# Mutating a minibinder against a DUF4873 domain-containing protein

The target was a DUF4873 domain-containing protein from an Acidimicrobiia bacterium.

Target sequence: MSYQGYVRVIGEGGNILDVVEASLGAIDHPGHRWGGTMIVWSGGALDGKTMMVDLEVPGSFRAPALILPGPVSGKQRQVSVLGSGDSPFGS

Starting binder sequence: MSEKFLKAFIEFAKEMEKKSPDSEAYASLREYLEAGHSLEELKKNKPGLYQFAKKALKEFEKKKAKQ

Predicted structure:
């Protein structure tokens, strides 16, 4: 199962930090069943930060994830997503 | 942006929320604007959503031009 589209990135206390494009799917990573990438714009709350967030895929539950900054291209940064628990875009 | 234009744009976002594959982004944009926040505040605070808002504005203006 995979998901390509916008997600809400939820911070401490339930605040929406931003809405970004993500490409998520199953991954073969110790302790993480799902993950992928999202595209973050420079200057925002998500730019250049390693942090725990909840991701909200449309019509699904908010799922915990670790995000890690990756390569910059112009005004965008690719950010890696390591999800926790069950996938929010399928079982 | 005039109040009349803003209200029409919000109604467009509501419509697109129901029929676009980007429904959650349109919902987030609508909620932000209905809360009384400006696009300038959006650019500062949620740059990803701001980029989506610019694309949505282009679609809105394109639709208006055909009417």

All structures and effects on binding described here were computed, not measured.

## 1. Glutamine 51 to asparagine

The first mutant changed glutamine 51 to asparagine in the binder's fourth helix, where Gln51 packed against the target's Trp41. With this mutation, the binder was predicted to hold the target about as firmly, and the starting design was retained. Asn51 still reached Trp41, suggesting that the contact did not need glutamine's extra length.

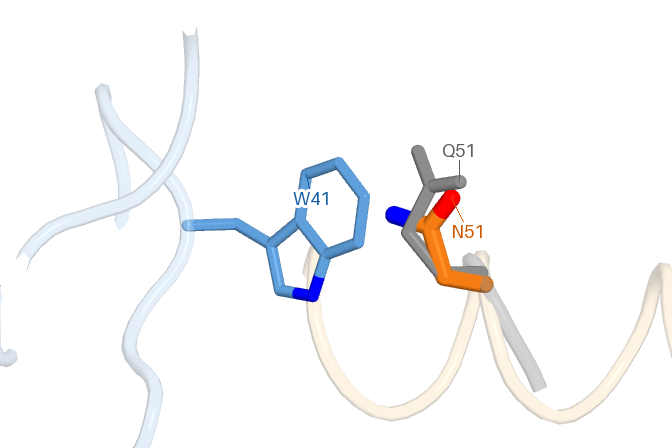
Glutamine 51 to asparagine beside Trp41, with the old side chain gray, the new one orange and target residues blue. The close-ups each come from a single predicted structure, whose polar contacts are dashed; only those that persist from model to model count as bonds in the text.

## 2. Lysine 46 to leucine

The binder's loop residue Lys46 hydrogen-bonded to the backbone of target Ile16 and lay against Ile16, Leu17 and Asp18. Changing it to leucine was a predicted gain for binding, and this mutant became the best design so far. Leu46 gave up the hydrogen bond and packed on Leu17 and Asp18. A nonpolar side chain probably suited this partly hydrophobic stretch better than a flexible, charged one.

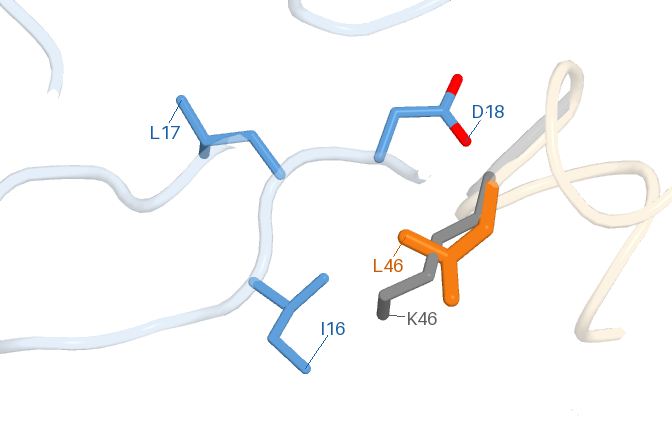
Lysine 46 to leucine, with target Ile16, Leu17 and Asp18.

## 3. Glycine 48 to isoleucine

Gly48, in the binder's fourth helix, made a backbone hydrogen bond to target Asp18. Carrying isoleucine there, the binder was predicted to bind far less readily, and glycine stayed. The mutant could not be placed on the target with confidence, so its contacts were unknown. A close backbone approach may have left no room for a branched side chain.

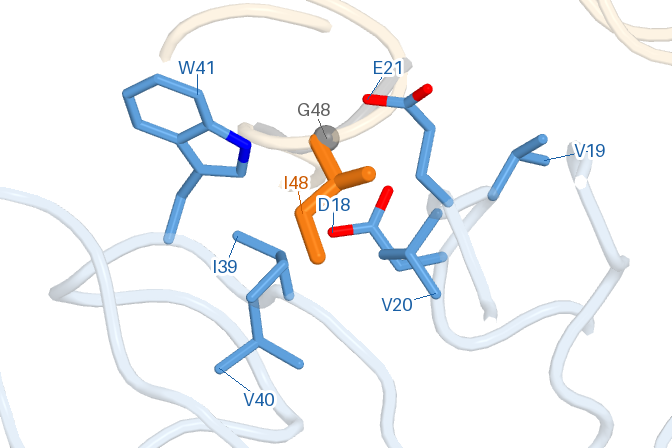
Glycine 48 to isoleucine, overlaid on the earlier design's pose, with target Asp18 to Glu21 and Ile39 to Trp41.

## 4. Leucine 49 to phenylalanine

The neighboring Leu49 hydrogen-bonded through its backbone to target Asp18 and to the backbone of Val19, and also packed on Val19. If it became phenylalanine, binding was expected to be much poorer, so the mutation was dropped. Phe49 kept all these contacts, leaving the loss unexplained, though the larger, rigid ring may have fitted badly.

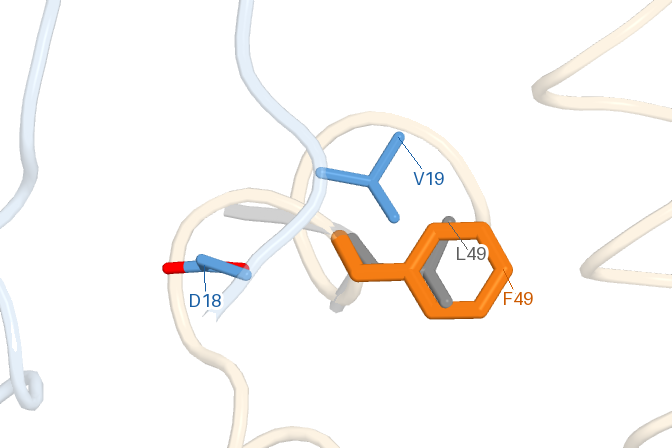
Leucine 49 to phenylalanine, with target Asp18 and Val19.

## 5. Leucine 49 to valine

The same binder leucine, set against target Asp18 and Val19, was next changed to valine. The prediction was that the target would be held more weakly, and leucine remained. Val49 kept the bond to Asp18 and the packing on Val19 but lost the backbone bond to Val19. Since a larger and a smaller residue both fared worse, leucine's particular shape seemed to matter.

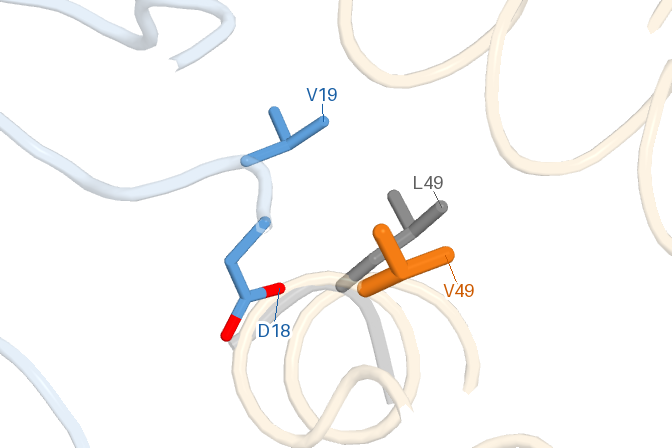
Leucine 49 to valine, with target Asp18 and Val19.

## 6. Glutamate 31 to arginine

Glu31, in the binder's second helix, formed a salt bridge with target Arg8. With arginine in its place, the modelled binder held the target less firmly, and the mutant was set aside. Arg31 brought a positive charge close to Arg8, and the binder's Ser28 lost its own hydrogen bond to that residue. Trading attraction for repulsion was the likely cause.

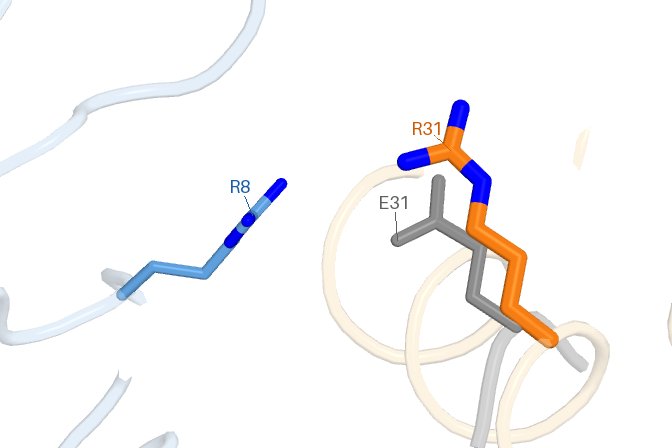
Glutamate 31 to arginine, with target Arg8.

## 7. Phenylalanine 52 to tyrosine

Phe52, in the binder's fourth helix, rested against target Tyr6. Changing it to tyrosine was a computed loss for binding and was not kept. Tyr52 still packed on Tyr6 but formed no hydrogen bond with the target. Its hydroxyl may have been partly shielded from water without finding a partner.

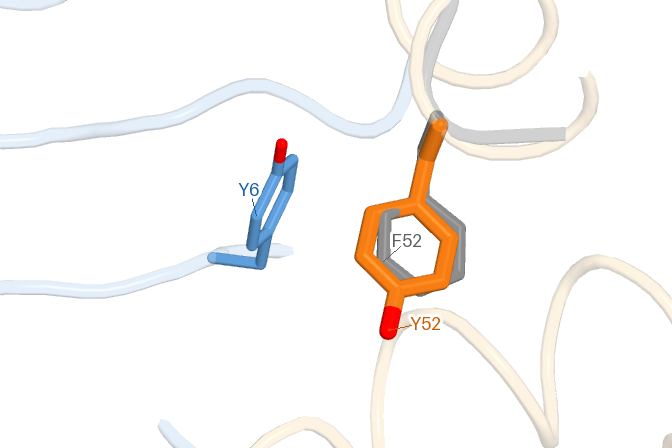
Phenylalanine 52 to tyrosine, with target Tyr6.

## 8. Glutamate 24 to glutamine

Glu24, in the binder's second helix, packed on target Arg8 and Pro58 and formed a salt bridge with Arg8, but also lay near the like-charged Glu56. With glutamine there, the binder was predicted to bind more readily, making this the best design so far. Gln24 hydrogen-bonded to the backbones of Arg8 and Glu56 and packed against both, as well as Pro58. Relief of the repulsion, together with these bonds, apparently outweighed the lost salt bridge.

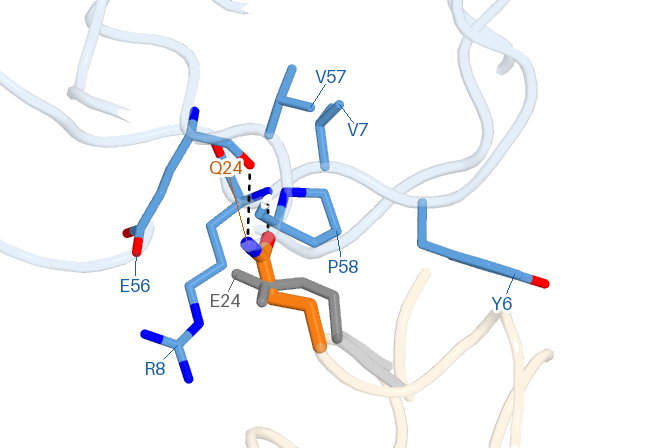
Glutamate 24 to glutamine, with target Tyr6 to Arg8 and Glu56 to Pro58.

## 9. Leucine 49 to phenylalanine, with Gln24 present

Leucine 49 to phenylalanine was tried again in the binder carrying Gln24, where Leu49 still contacted target Asp18 and Val19. Binding was again expected to be much poorer, and leucine stayed. Phe49 preserved the local contacts. Elsewhere, the binder's Gln24 gained a hydrogen bond to target Arg8, while Leu46 lost a contact it had regained with target Ile16. These shifts did not clearly explain so large a loss.

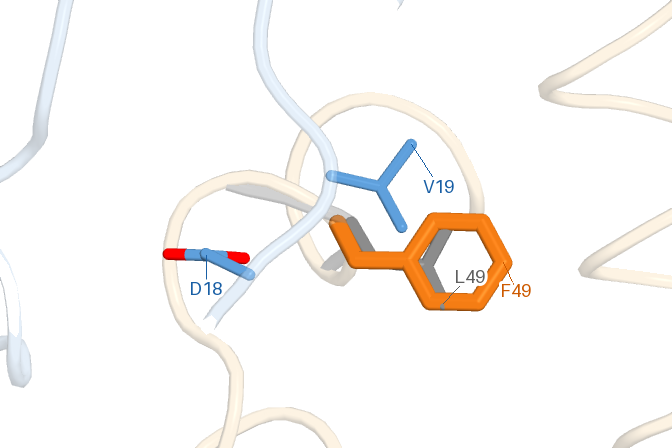
Leucine 49 to phenylalanine in the Gln24 design, with target Asp18 and Val19.

## 10. Glutamine 24 to methionine

The binder's Gln24, which bonded to the backbones of target Arg8 and Glu56 and touched Pro58, was changed to methionine. The target was predicted to be held more tightly, and this mutant became the best design so far. Met24 lost the hydrogen bonds but packed against Val7, Arg8, Glu56, Val57 and Pro58. Despite its charged residues, this site seemed to favor a long, flexible, nonpolar side chain that could reach the valines.

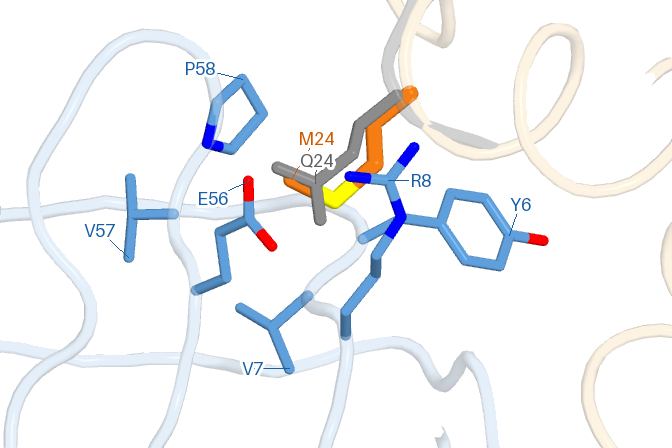
Glutamine 24 to methionine, with target Tyr6 to Arg8 and Glu56 to Pro58.

## 11. Alanine 27 to serine

Ala27, in the binder's second helix, only grazed target Arg8. With serine there, the binder was computed to hold the target about as firmly, so alanine was retained. Ser27 did form a hydrogen bond to Arg8. That arginine already had partners in the binder's Ser28 and Glu31, and another bond may merely have replaced one to water.

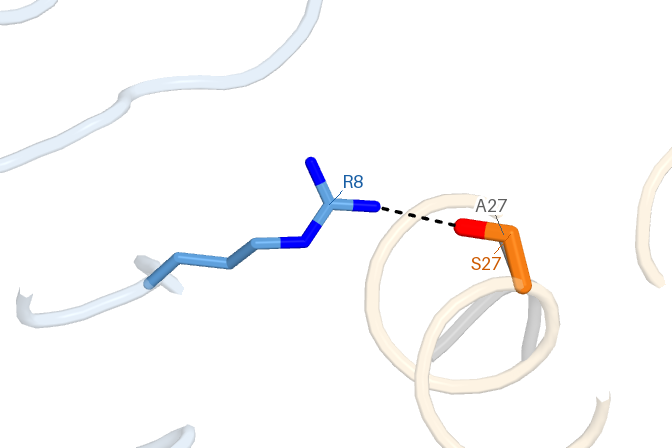
Alanine 27 to serine, with target Arg8.

## 12. Phenylalanine 52 to glutamate

The binder's Phe52, packed on target Tyr6, was changed to glutamate. This was a large predicted loss for binding, and the mutant was discarded. Glu52 both touched and hydrogen-bonded to Tyr6, but the binder's Ala25 lost contact with that tyrosine. As with Tyr52, a polar group seemed unwelcome here, and a charge would be especially costly to remove from water.

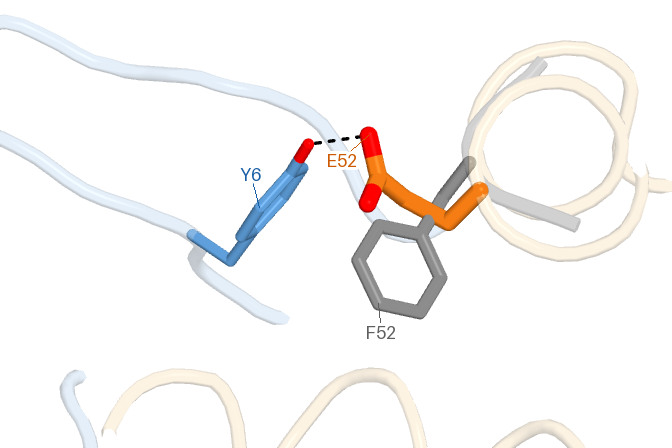
Phenylalanine 52 to glutamate, with target Tyr6.

## 13. Serine 28 to aspartate

Ser28, in the binder's second helix, hydrogen-bonded to target Arg8. Carrying aspartate instead, the binder was predicted to bind much as before, and serine was kept. Asp28 formed a salt bridge with Arg8 and touched target Val19. Meanwhile the binder's Met24 shifted toward target Tyr6 and away from Glu56 and Val57, so gains and losses may have cancelled.

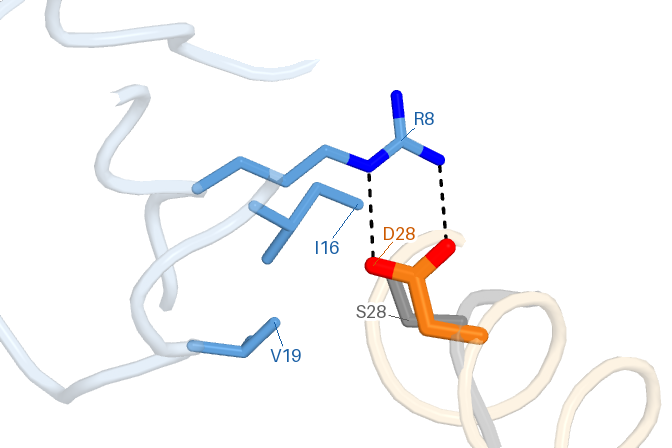
Serine 28 to aspartate, with target Arg8, Ile16 and Val19.

## 14. Methionine 24 to proline

The binder's Met24 spanned target Val7, Arg8 and Glu56 to Pro58. If it became proline, binding was expected to be poorer, so methionine remained. Pro24 touched Tyr6, Val7, Arg8 and Pro58 but did not reach Glu56 or Val57. The previous mutant had lost those contacts without a net penalty, so proline's rigid backbone may have mattered as well as its short reach.

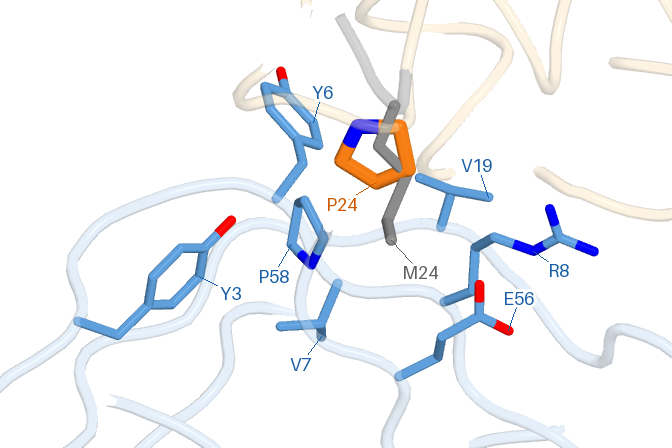
Methionine 24 to proline, with target residues including Tyr6, Val7, Arg8, Glu56 and Pro58.

## 15. Glutamine 51 to alanine

The binder's Gln51, lying against target Trp41, was trimmed to alanine. In the prediction the target was held about equally tightly, and the best design so far stood. Ala51 still touched Trp41, suggesting that the amide contributed little and that the atoms nearest the backbone sufficed.

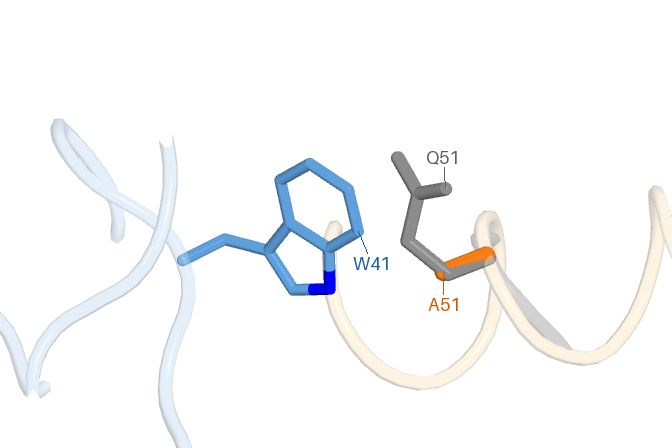
Glutamine 51 to alanine, with target Trp41.

## 16. Alanine 25 to leucine

Ala25, in the binder's second helix, packed against target Tyr6. With leucine there, the binder was predicted to hold the target far less firmly, and the mutation was dropped. Leu25 touched both Tyr6 and Val19, but the binder's Asp22 and Phe52 lost contact with Tyr6, and Met24 with target Val57. The extra bulk probably acted as a wedge, displacing its neighbors.

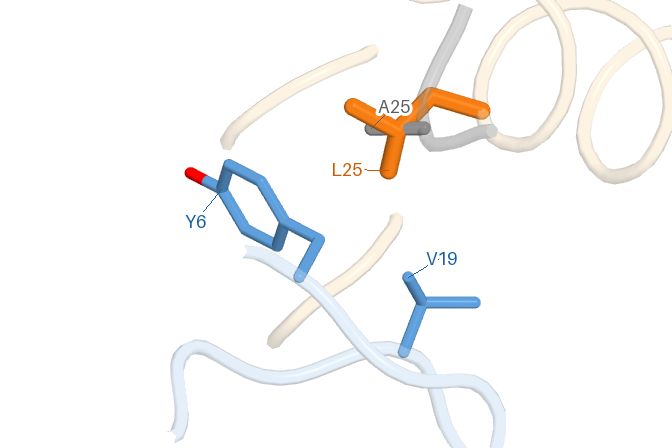
Alanine 25 to leucine, with target Tyr6 and Val19.

## 17. Glutamine 51 to glutamate

The binder's Gln51, beside target Trp41, was changed to glutamate, which is similar in shape but negatively charged. The mutation was essentially neutral for predicted binding and was not adopted. Glu51 still packed on Trp41. The tolerance of asparagine, alanine and glutamate suggested that the end of this side chain remained in water.

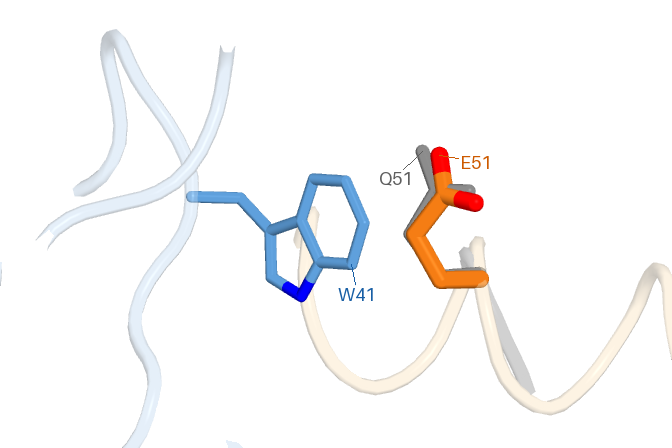
Glutamine 51 to glutamate, with target Trp41.

## 18. Phenylalanine 52 to valine

The binder's Phe52, whose ring met target Tyr6, was changed to valine. This binder was predicted to bind about as readily as before, and phenylalanine was retained. Val52 still packed on Tyr6, while the binder's Met24 gained contact with Tyr6 and lost it with target Val57. Set beside the tyrosine and glutamate mutants, this suggested that the position needed nonpolar character more than an aromatic ring.

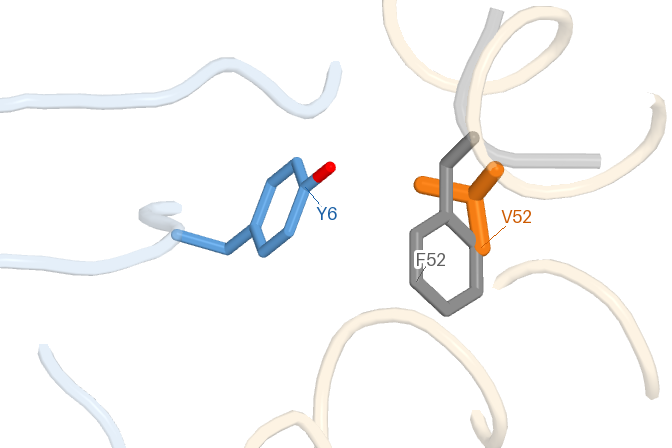
Phenylalanine 52 to valine, with target Tyr6.

## What the target wanted from a binder

The best design overall was mutant 10, which carried lysine 46 to leucine and, by way of glutamine, glutamate 24 to methionine. Its interface was modelled with confidence, and it was predicted to bind far better than the starting design.

Final binder sequence: MSEKFLKAFIEFAKEMEKKSPDSMAYASLREYLEAGHSLEELKKNLPGLYQFAKKALKEFEKKKAKQ

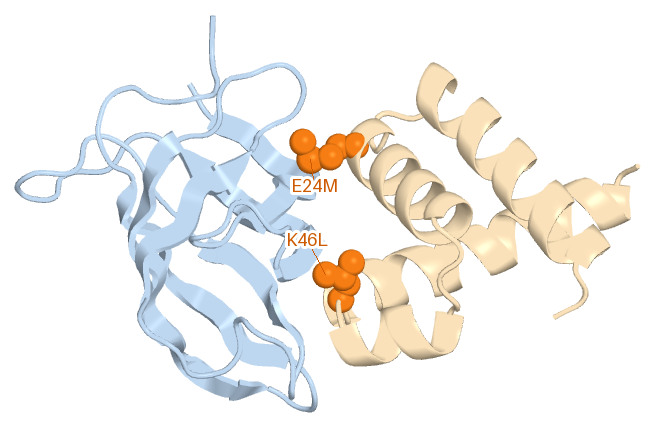
The final complex, with the target pale blue, the binder pale orange and the side chains that differ from the start as orange spheres.

The predictions favored nonpolar packing at two binder positions that began as charged residues. Position 24 did best with methionine, reaching between target Val7 and Arg8 on one side and Glu56 to Pro58 on the other, and less well with glutamate, glutamine or proline. Position 46 preferred leucine to lysine against target Ile16 to Asp18.

They also favored a close fit. The binder's Gly48 and Leu49 set its backbone against target Asp18 and Val19, and every replacement tried there was predicted to weaken binding. Against target Tyr6, binder position 25 needed to stay small, and position 52 accepted phenylalanine or valine but not tyrosine or glutamate.

Near target Arg8, the predictions favored keeping the binder's Glu31, whereas an added hydrogen bond at position 27 or salt bridge at position 28 brought no clear benefit. Binder position 51, beside target Trp41, tolerated every residue tried. The changes to avoid were added bulk at binder positions 25, 48 and 49, polar groups at 52, and like charges facing target Arg8 or Glu56.